Q: What are we starting from?

The target, an antibiotic biosynthesis monooxygenase family protein from Pseudomonadota: MSPHVIETVLFKLKDGITKDAFVETLDAANRFITSCPGFIARRLSCTADGTWIEHIEWESMDHAKAAAAQIGSNSDASAMVQAISGESVTLMHSDLAVSIG

The 85-residue minibinder: SEEEREIIKRVFFLLDLLEMISQPIKKTIKKIKKSKSEEERRRLMRELGYFIDIFEDYLESFLKLVEENPEIVEKGLKELLEELQ

Backbone model:
Amino acid sequence: MSPHVIETVLFKLKDGITKDAFVETLDAANRFITSCPGFIARRLSCTADGTWIEHIEWESMDHAKAAAAQIGSNSDASAMVQAISGESVTLMHSDLAVSIG
Amino acid sequence: SEEEREIIKRVFFLLDLLEMISQPIKKTIKKIKKSKSEEERRRLMRELGYFIDIFEDYLESFLKLVEENPEIVEKGLKELLEELQ
């Protein structure tokens, strides 16, 4: 059996975009993300110095890959994506080892 | 027009996605260059292929938009360059 996969993204916002403005984009983005096959959970957080940490749990790596491909034709997540400084992105995948509630 | 603005928005959205996915591609290439074993290189090559497949999907969508709407895209890019001055 393959473990669940955690997609972790670290990023900064583009210059001029406030934390509040970015948060306003998230309802629409969540409609896309939660509709993706294999989605389990999402936690999004921000450090005091403005680094955002995305943590998405997927049933498998294939589900994570499919979602990444599907976002390219999606309009609900576009405002969220366009607020992100693309060159600041760090993306990694890990196998879920332990999950405690 | 409304349709032209939507096409331009999709083009820039795809450009943002291409920039984002380029980051793990570059990082994985750097890891391959520094890898010390064939087992590690095989794992890294599979990881690279994963990200390249996603990049290809985004690029295909972008190229299709440009191919279908060359005048609209050229106009939108010109307007963006003027705003950056």
């Amino acid at each position: 059996m393959s473990p669940h996969v955690i997609e972790t993204v670290l990023f900064k916002l583009k210059d001029g975009i406030t934390k509040d403005a970015f948060v306003e984009t998230l309802d629409a983005a969540n409609r896309f993300i939660t509709s993706c096959p294999g989605f389990i959970a999402r936690r999004l957080s921000c450090t005091a110095d403005g680094t955002w940490i995305e943590h998405i749990e997927w049933e498998s790596m294939d589900h994570a890959k499919a979602a990444a491909a599907q976002i390219g034709s999606n309009s609900d997540a576009s405002a969220m994506v366009q607020a992100i400084s693309g060159e600041s992105v760090t993306l990694m995948h890990s196998d879920l080892a332990v999950s405690i509630g | 027009s409304e349709e032209e603005r939507e096409i331009i928005k999709r083009v820039f959205f795809l450009l943002d996605l291409l920039e984002m996915i380029s980051q793990p591609i570059k990082k994985t290439i750097k890891k391959i260059k520094k890898s010390k074993s064939e087992e590690e290189r095989r794992r890294l090559m599979r990881e690279l292929g994963y990200f390249i497949d996603i990049f290809e999907d985004y690029l295909e969508s972008f190229l299709k938009l440009v191919e279908e709407n060359p005048e609209i895209v050229e106009k939108g890019l010109k307007e963006l360059l003027e705003e950056l001055q």

A: The binder lays two helices against the target. On the first, Phe13, Leu17 and Met20 cover target Ile71, Val81, Ile84 and Val89. On the second, Tyr50, Ile54 and Tyr58 follow the target helix from Met61 to Gly72. Binder Asp16 and Asp53 form salt bridges with target Lys14 and Lys65. All structures and binding effects here come from computation, not experiment.

Q: Are tryptophan in place of the binder's Phe13 and aspartate in place of Glu19 likely to make it stickier?

A: No, likely far less sticky. Phe13 nestles among target Ile71, Gly72, Ser78, Val81 and Gln82, while Glu19 touches Gly86 and Glu87. The variant has no reliable modelled placement, so crowding by tryptophan is only a guess. The starting design remains the template, the best so far.

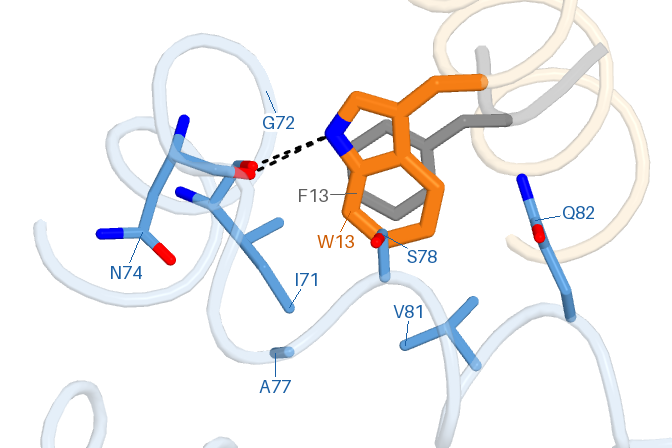
Tryptophan in place of Phe13 near target Ile71, Ser78 and Val81, with the old side chain gray, the new orange and target residues blue. Dashes in these pictures mark polar contacts in a single prediction; the text goes by what most predictions agree on, which may be fewer bonds.

Q: Can a variant with glutamate in place of Gln23 and threonine in place of Ile54 out-bind the template?

A: No, it is predicted to fall short. Glu23 loses target Val89 and brings a negative charge beside Glu87. The smaller Thr54 leaves target Lys65 and only grazes Ala68. New hydrogen bonds elsewhere apparently don't compensate.

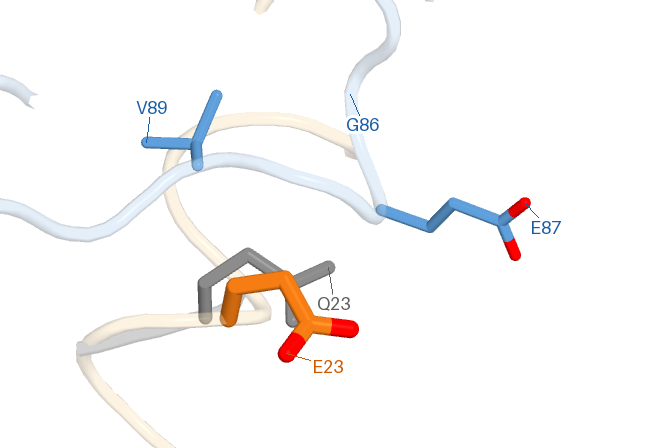
Glutamate in place of Gln23, with target Glu87 and Val89.

Q: How do isoleucine in place of Glu19 and tryptophan in place of Tyr58 affect the thermodynamic favourability of binding?

A: It goes down sharply in the prediction. Ile19 removes a like-charge pairing with target Glu87 but hardly reaches Gly86. Trp58 keeps tyrosine's hydrogen bond to the target's Ala68 backbone, yet loses Gly72. Either loss of packing could matter.

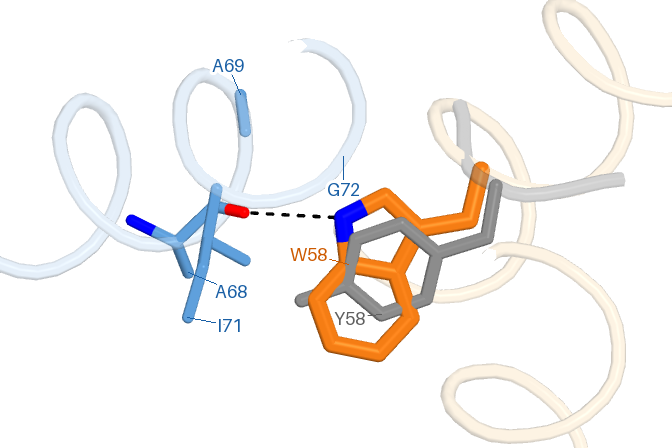
Tryptophan in place of Tyr58, with target Ala68, Ile71 and Gly72.

Q: With phenylalanine in place of Glu3 and leucine in place of Ser61, is the variant going to bind worse?

A: No, better, by prediction, and it becomes the template. Position 3 makes no lasting contact either way. Ser61 makes none either, but leucine reaches target Gly72 and Ser73. Glycine leaves the helix surface open to a nonpolar neighbour, so Leu61 is the likelier contributor.

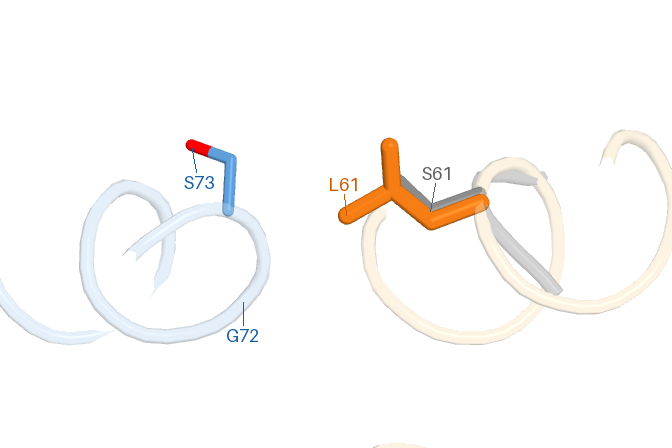
Leucine in place of Ser61, with target Gly72 and Ser73.

Q: Should leucine in place of Arg10, together with serine in place of Lys27, be avoided?

A: Yes, predicted binding drops. In this template, Arg10 hydrogen-bonds to the target backbone at Gly72 and Asn74, and Lys27 to target Thr90. Neither shorter replacement holds a contact, which may explain the decline.

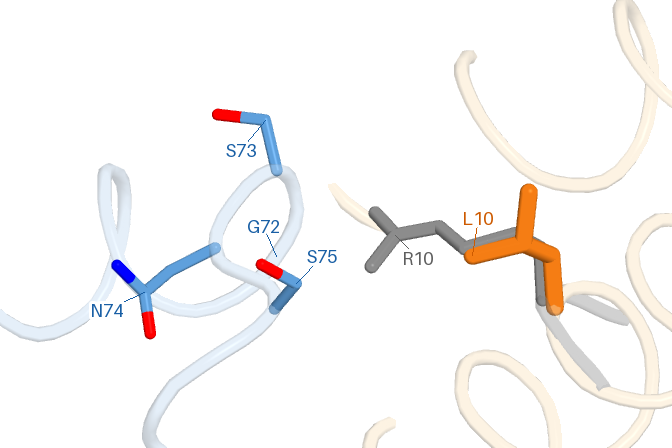
Leucine in place of Arg10, with target Gly72 and Asn74.

Q: If glutamine in place of Glu19 and leucine in place of Tyr58 were the only differences from the template, would binding remain the same?

A: No, it is expected to decrease greatly. Gln19 keeps target Gly86 but loses Glu87. Leu58, lacking a hydroxyl, cannot bond to the target's Ala68 backbone; it also leaves Ile71 and merely brushes Ala68 and Gly72.

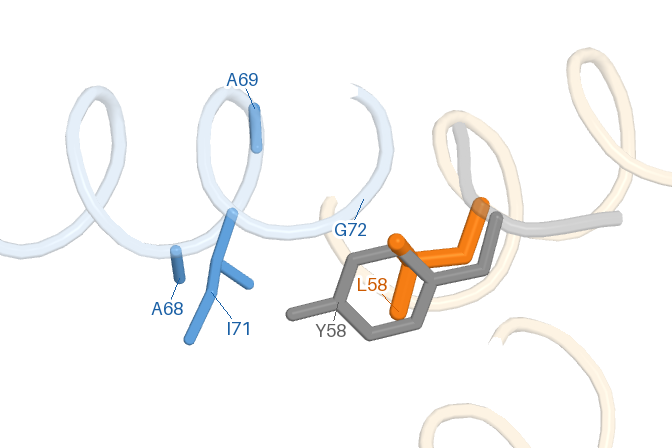
Leucine in place of Tyr58, with target Ala68, Ile71 and Gly72.

Q: Are asparagine in place of Lys9 and isoleucine in place of Met20 likely to make the binder stickier?

A: Yes, likely stickier, and both swaps join the template. Lys9 only skims target Gln82, whereas asparagine's amide hydrogen-bonds to it. Ile20 covers target Ile84 and Val89 as methionine does, with a less flexible side chain. Either could help.

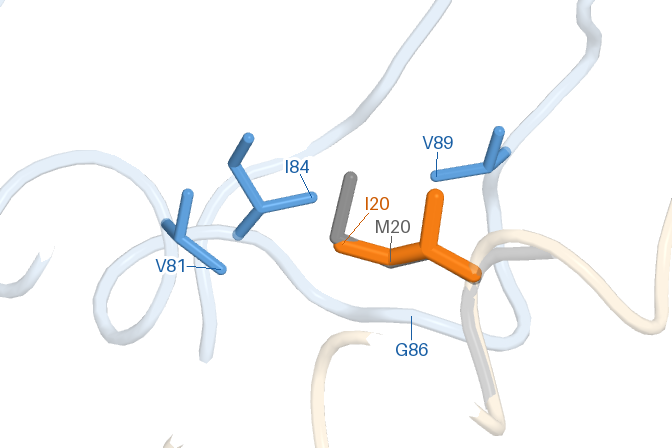
Isoleucine in place of Met20, with target Ile84 and Val89.

Q: Can glycine in place of Asp16, with glutamine in place of Pro24, beat this new template?

A: No, it falls far short in the model. Gly16 forfeits the salt bridge to target Lys14 and may loosen the helix. Pro24 rests on target Leu91; glutamine adds backbone hydrogen bonds there and at Val89, but binder Ile20 slips off target Ile84. Extra hydrogen bonds don't guarantee a gain.

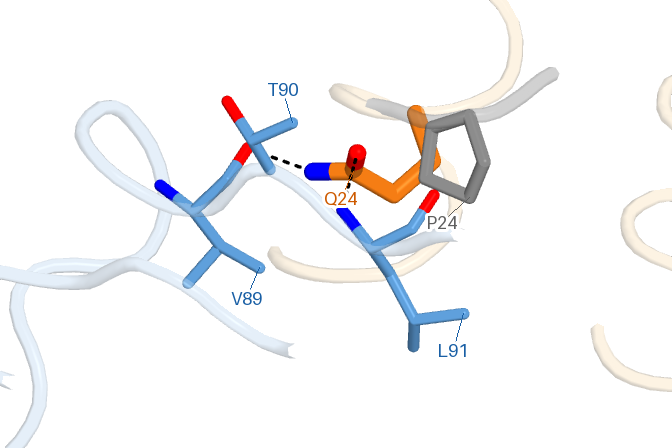
Glutamine in place of Pro24, with target Val89, Thr90 and Leu91.

Q: How is the favourability of binding affected by lysine in place of Arg10 and tryptophan in place of Phe51?

A: It is computed to be essentially unaffected, so the template stays. Arg10 has no stable contact in this template, nor does lysine. Trp51 lies against target Leu91 and His93 just as phenylalanine does, suggesting room for either ring.

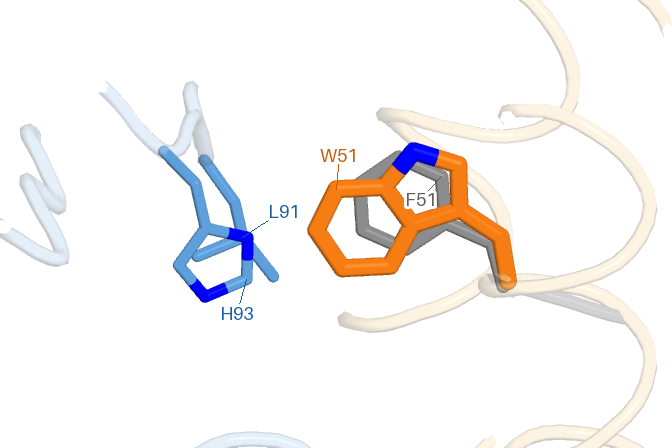
Tryptophan in place of Phe51, with target Leu91 and His93.

Q: Is the variant with glutamate in place of Arg10 and asparagine in place of Leu14 going to bind worse?

A: Yes, worse, the prediction says. Position 10 stays out of steady contact. Leu14 covers target Gly72, which the polar asparagine scarcely meets. Lost nonpolar cover is a plausible cause, though the charge reversal may also count.

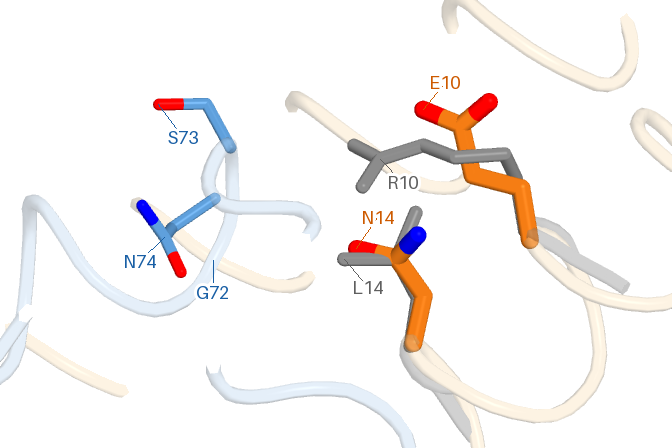
Asparagine in place of Leu14 and glutamate in place of Arg10, with target Gly72, Ser73 and Asn74.

Q: Should we avoid methionine in place of Asp16 combined with glutamine in place of Tyr50?

A: Yes, modelled binding drops steeply. Met16 trades the salt bridge with target Lys14 for contact with Val81. Gln50 still touches target Met61 and Lys65, but loses tyrosine's packing on His93 and its hydrogen bonds to His93 and the Lys65 backbone.

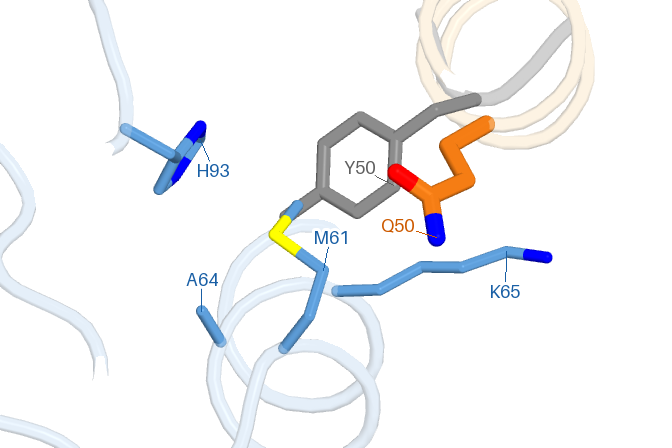
Glutamine in place of Tyr50, with target Met61, Lys65 and His93.

Q: With only lysine in place of Glu19 and aspartate in place of Tyr50, would binding remain the same?

A: Yes, about the same is expected, and the template is kept. Lys19 turns repulsion from target Glu87 into a salt bridge. Asp50 gives up target Met61 and His93 but forms a salt bridge with Lys65. The charge pairs may offset the lost ring.

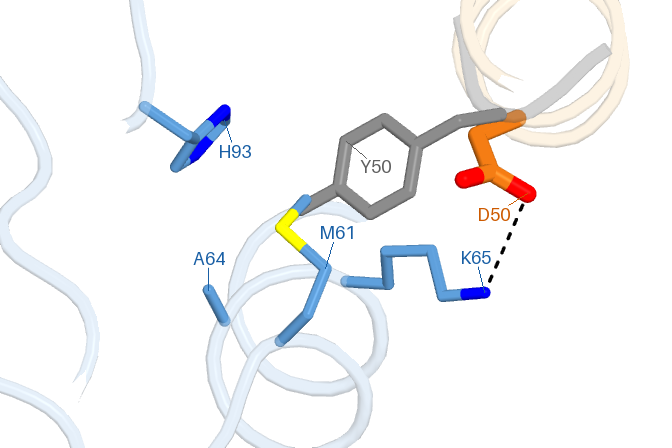
Aspartate in place of Tyr50, with target Met61, Lys65 and His93.

Q: Are serine in place of Pro24 and methionine in place of Leu61 likely to make the binder stickier?

A: No, likely much less sticky. Ser24 still meets target Leu91, and Met61 still meets target Gly72, so these contacts don't explain it. As in the earlier variant lacking Pro24, binder Ile20 loses target Ile84 and Gln23 loses Val89. Perhaps proline shapes the helix to fit.

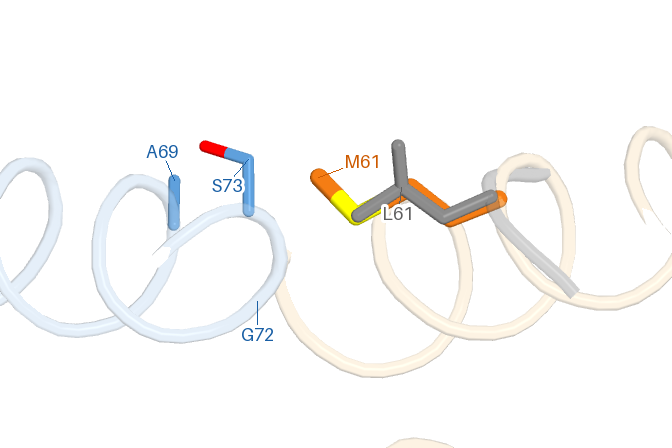
Methionine in place of Leu61, with target Ala69, Gly72 and Ser73.

Q: Can methionine in place of Gln23, with glutamine in place of Tyr58, out-bind the template?

A: No, it is predicted to fall short. Met23 preserves the contacts with target Glu87 and Val89. Gln58 hydrogen-bonds to the target backbone at Ala69 and Gly72 instead of Ala68, but loses the ring's packing on Ala68, Ile71 and Gly72, the likelier cost.

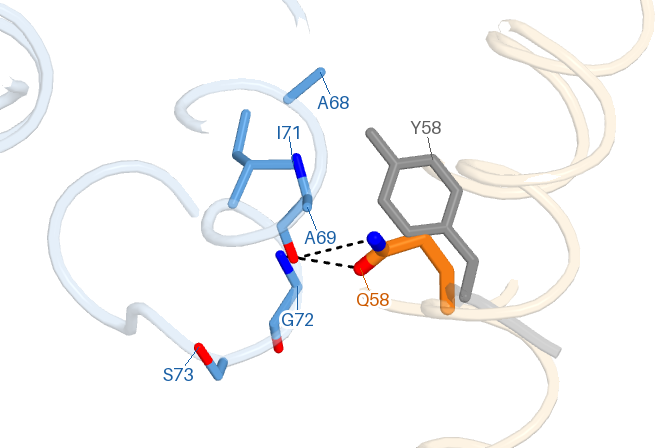
Glutamine in place of Tyr58, with target Ala68, Ala69, Ile71 and Gly72.

Q: What do tryptophan in place of Phe13 and tyrosine in place of Leu17 do to the favourability of binding?

A: It goes far down, as computed. Phe13 and Leu17 both lean on target Val81, with Leu17 also against Ile71. Again a variant carrying Trp13 cannot be placed reliably, hinting that this patch has little room for extra bulk.

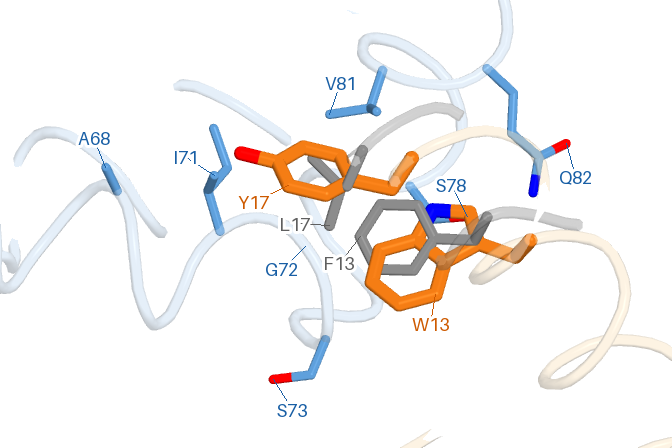
Tryptophan in place of Phe13 and tyrosine in place of Leu17, with target Ile71, Ser78 and Val81.

Q: Will tyrosine in place of Phe13 and glycine in place of Gln23 make the variant bind worse?

A: Yes, worse in the model. Tyr13 keeps phenylalanine's contacts and adds a hydrogen bond to the target's Ile71 backbone. Gly23 abandons target Glu87 and Val89, and the binder's second helix also sheds contacts. The tyrosine may not be to blame.

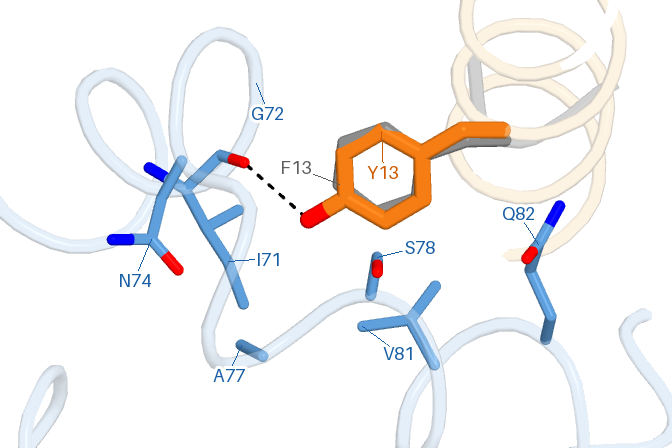
Tyrosine in place of Phe13, with target Ile71, Ser78 and Val81.

Q: Should asparagine in place of Arg10, with glutamate in place of the binder's Lys78, be avoided?

A: Not necessarily; the pair is predicted to be neutral, and the template stands. Neither position holds a contact before or after, and position 78 lies on the third helix, outside the interface.

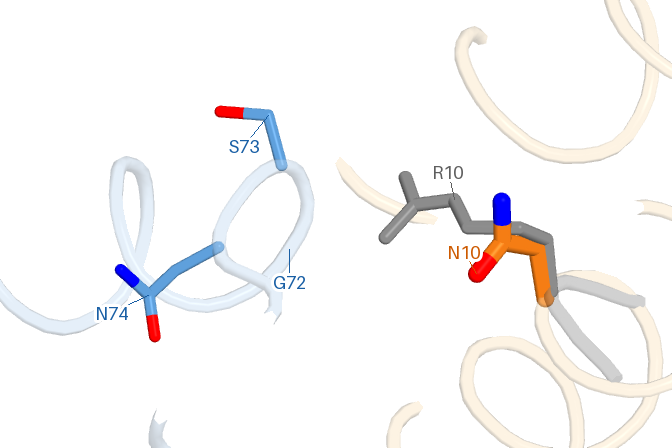
Asparagine in place of Arg10, with target Gly72, Ser73 and Asn74.

Q: Which design comes out best?

A: The template carrying Phe3, Asn9, Ile20 and Leu61, with a confidently modelled interface and far better predicted binding than the start.

Its sequence: SEFEREIINRVFFLLDLLEIISQPIKKTIKKIKKSKSEEERRRLMRELGYFIDIFEDYLELFLKLVEENPEIVEKGLKELLEELQ

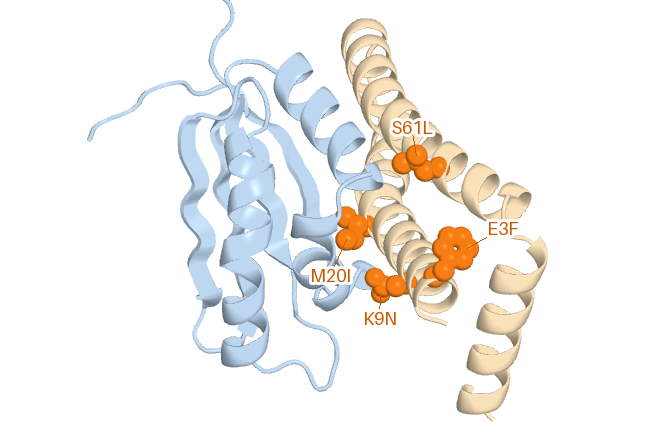
The final complex, with the target pale blue, the binder pale orange and side chains that differ from the start as orange spheres.

Q: What does this target want from a binder?

A: Swaps come in pairs, so individual roles are inferred. The predictions favor close-fitting nonpolar side chains: Phe13, Leu17 and Ile20 over the target's patch of Ile71, Val81, Ile84 and Val89; Leu14 and Leu61 over Gly72; Ile54 on Ala68; and Pro24 on Leu91. They favor tyrosine at 58, which combines packing with a backbone hydrogen bond, and an aromatic ring at 51.

Around that core, they favor Asn9 facing target Gln82, Asp16 facing Lys14, and a side chain at 23 that reaches Val89. Position 50 suits tyrosine, or aspartate when paired with Lys19. They disfavor extra bulk at 13 and 17 together, glycine at 16 or 23, replacing Pro24, and trading nonpolar packing for hydrogen bonds alone.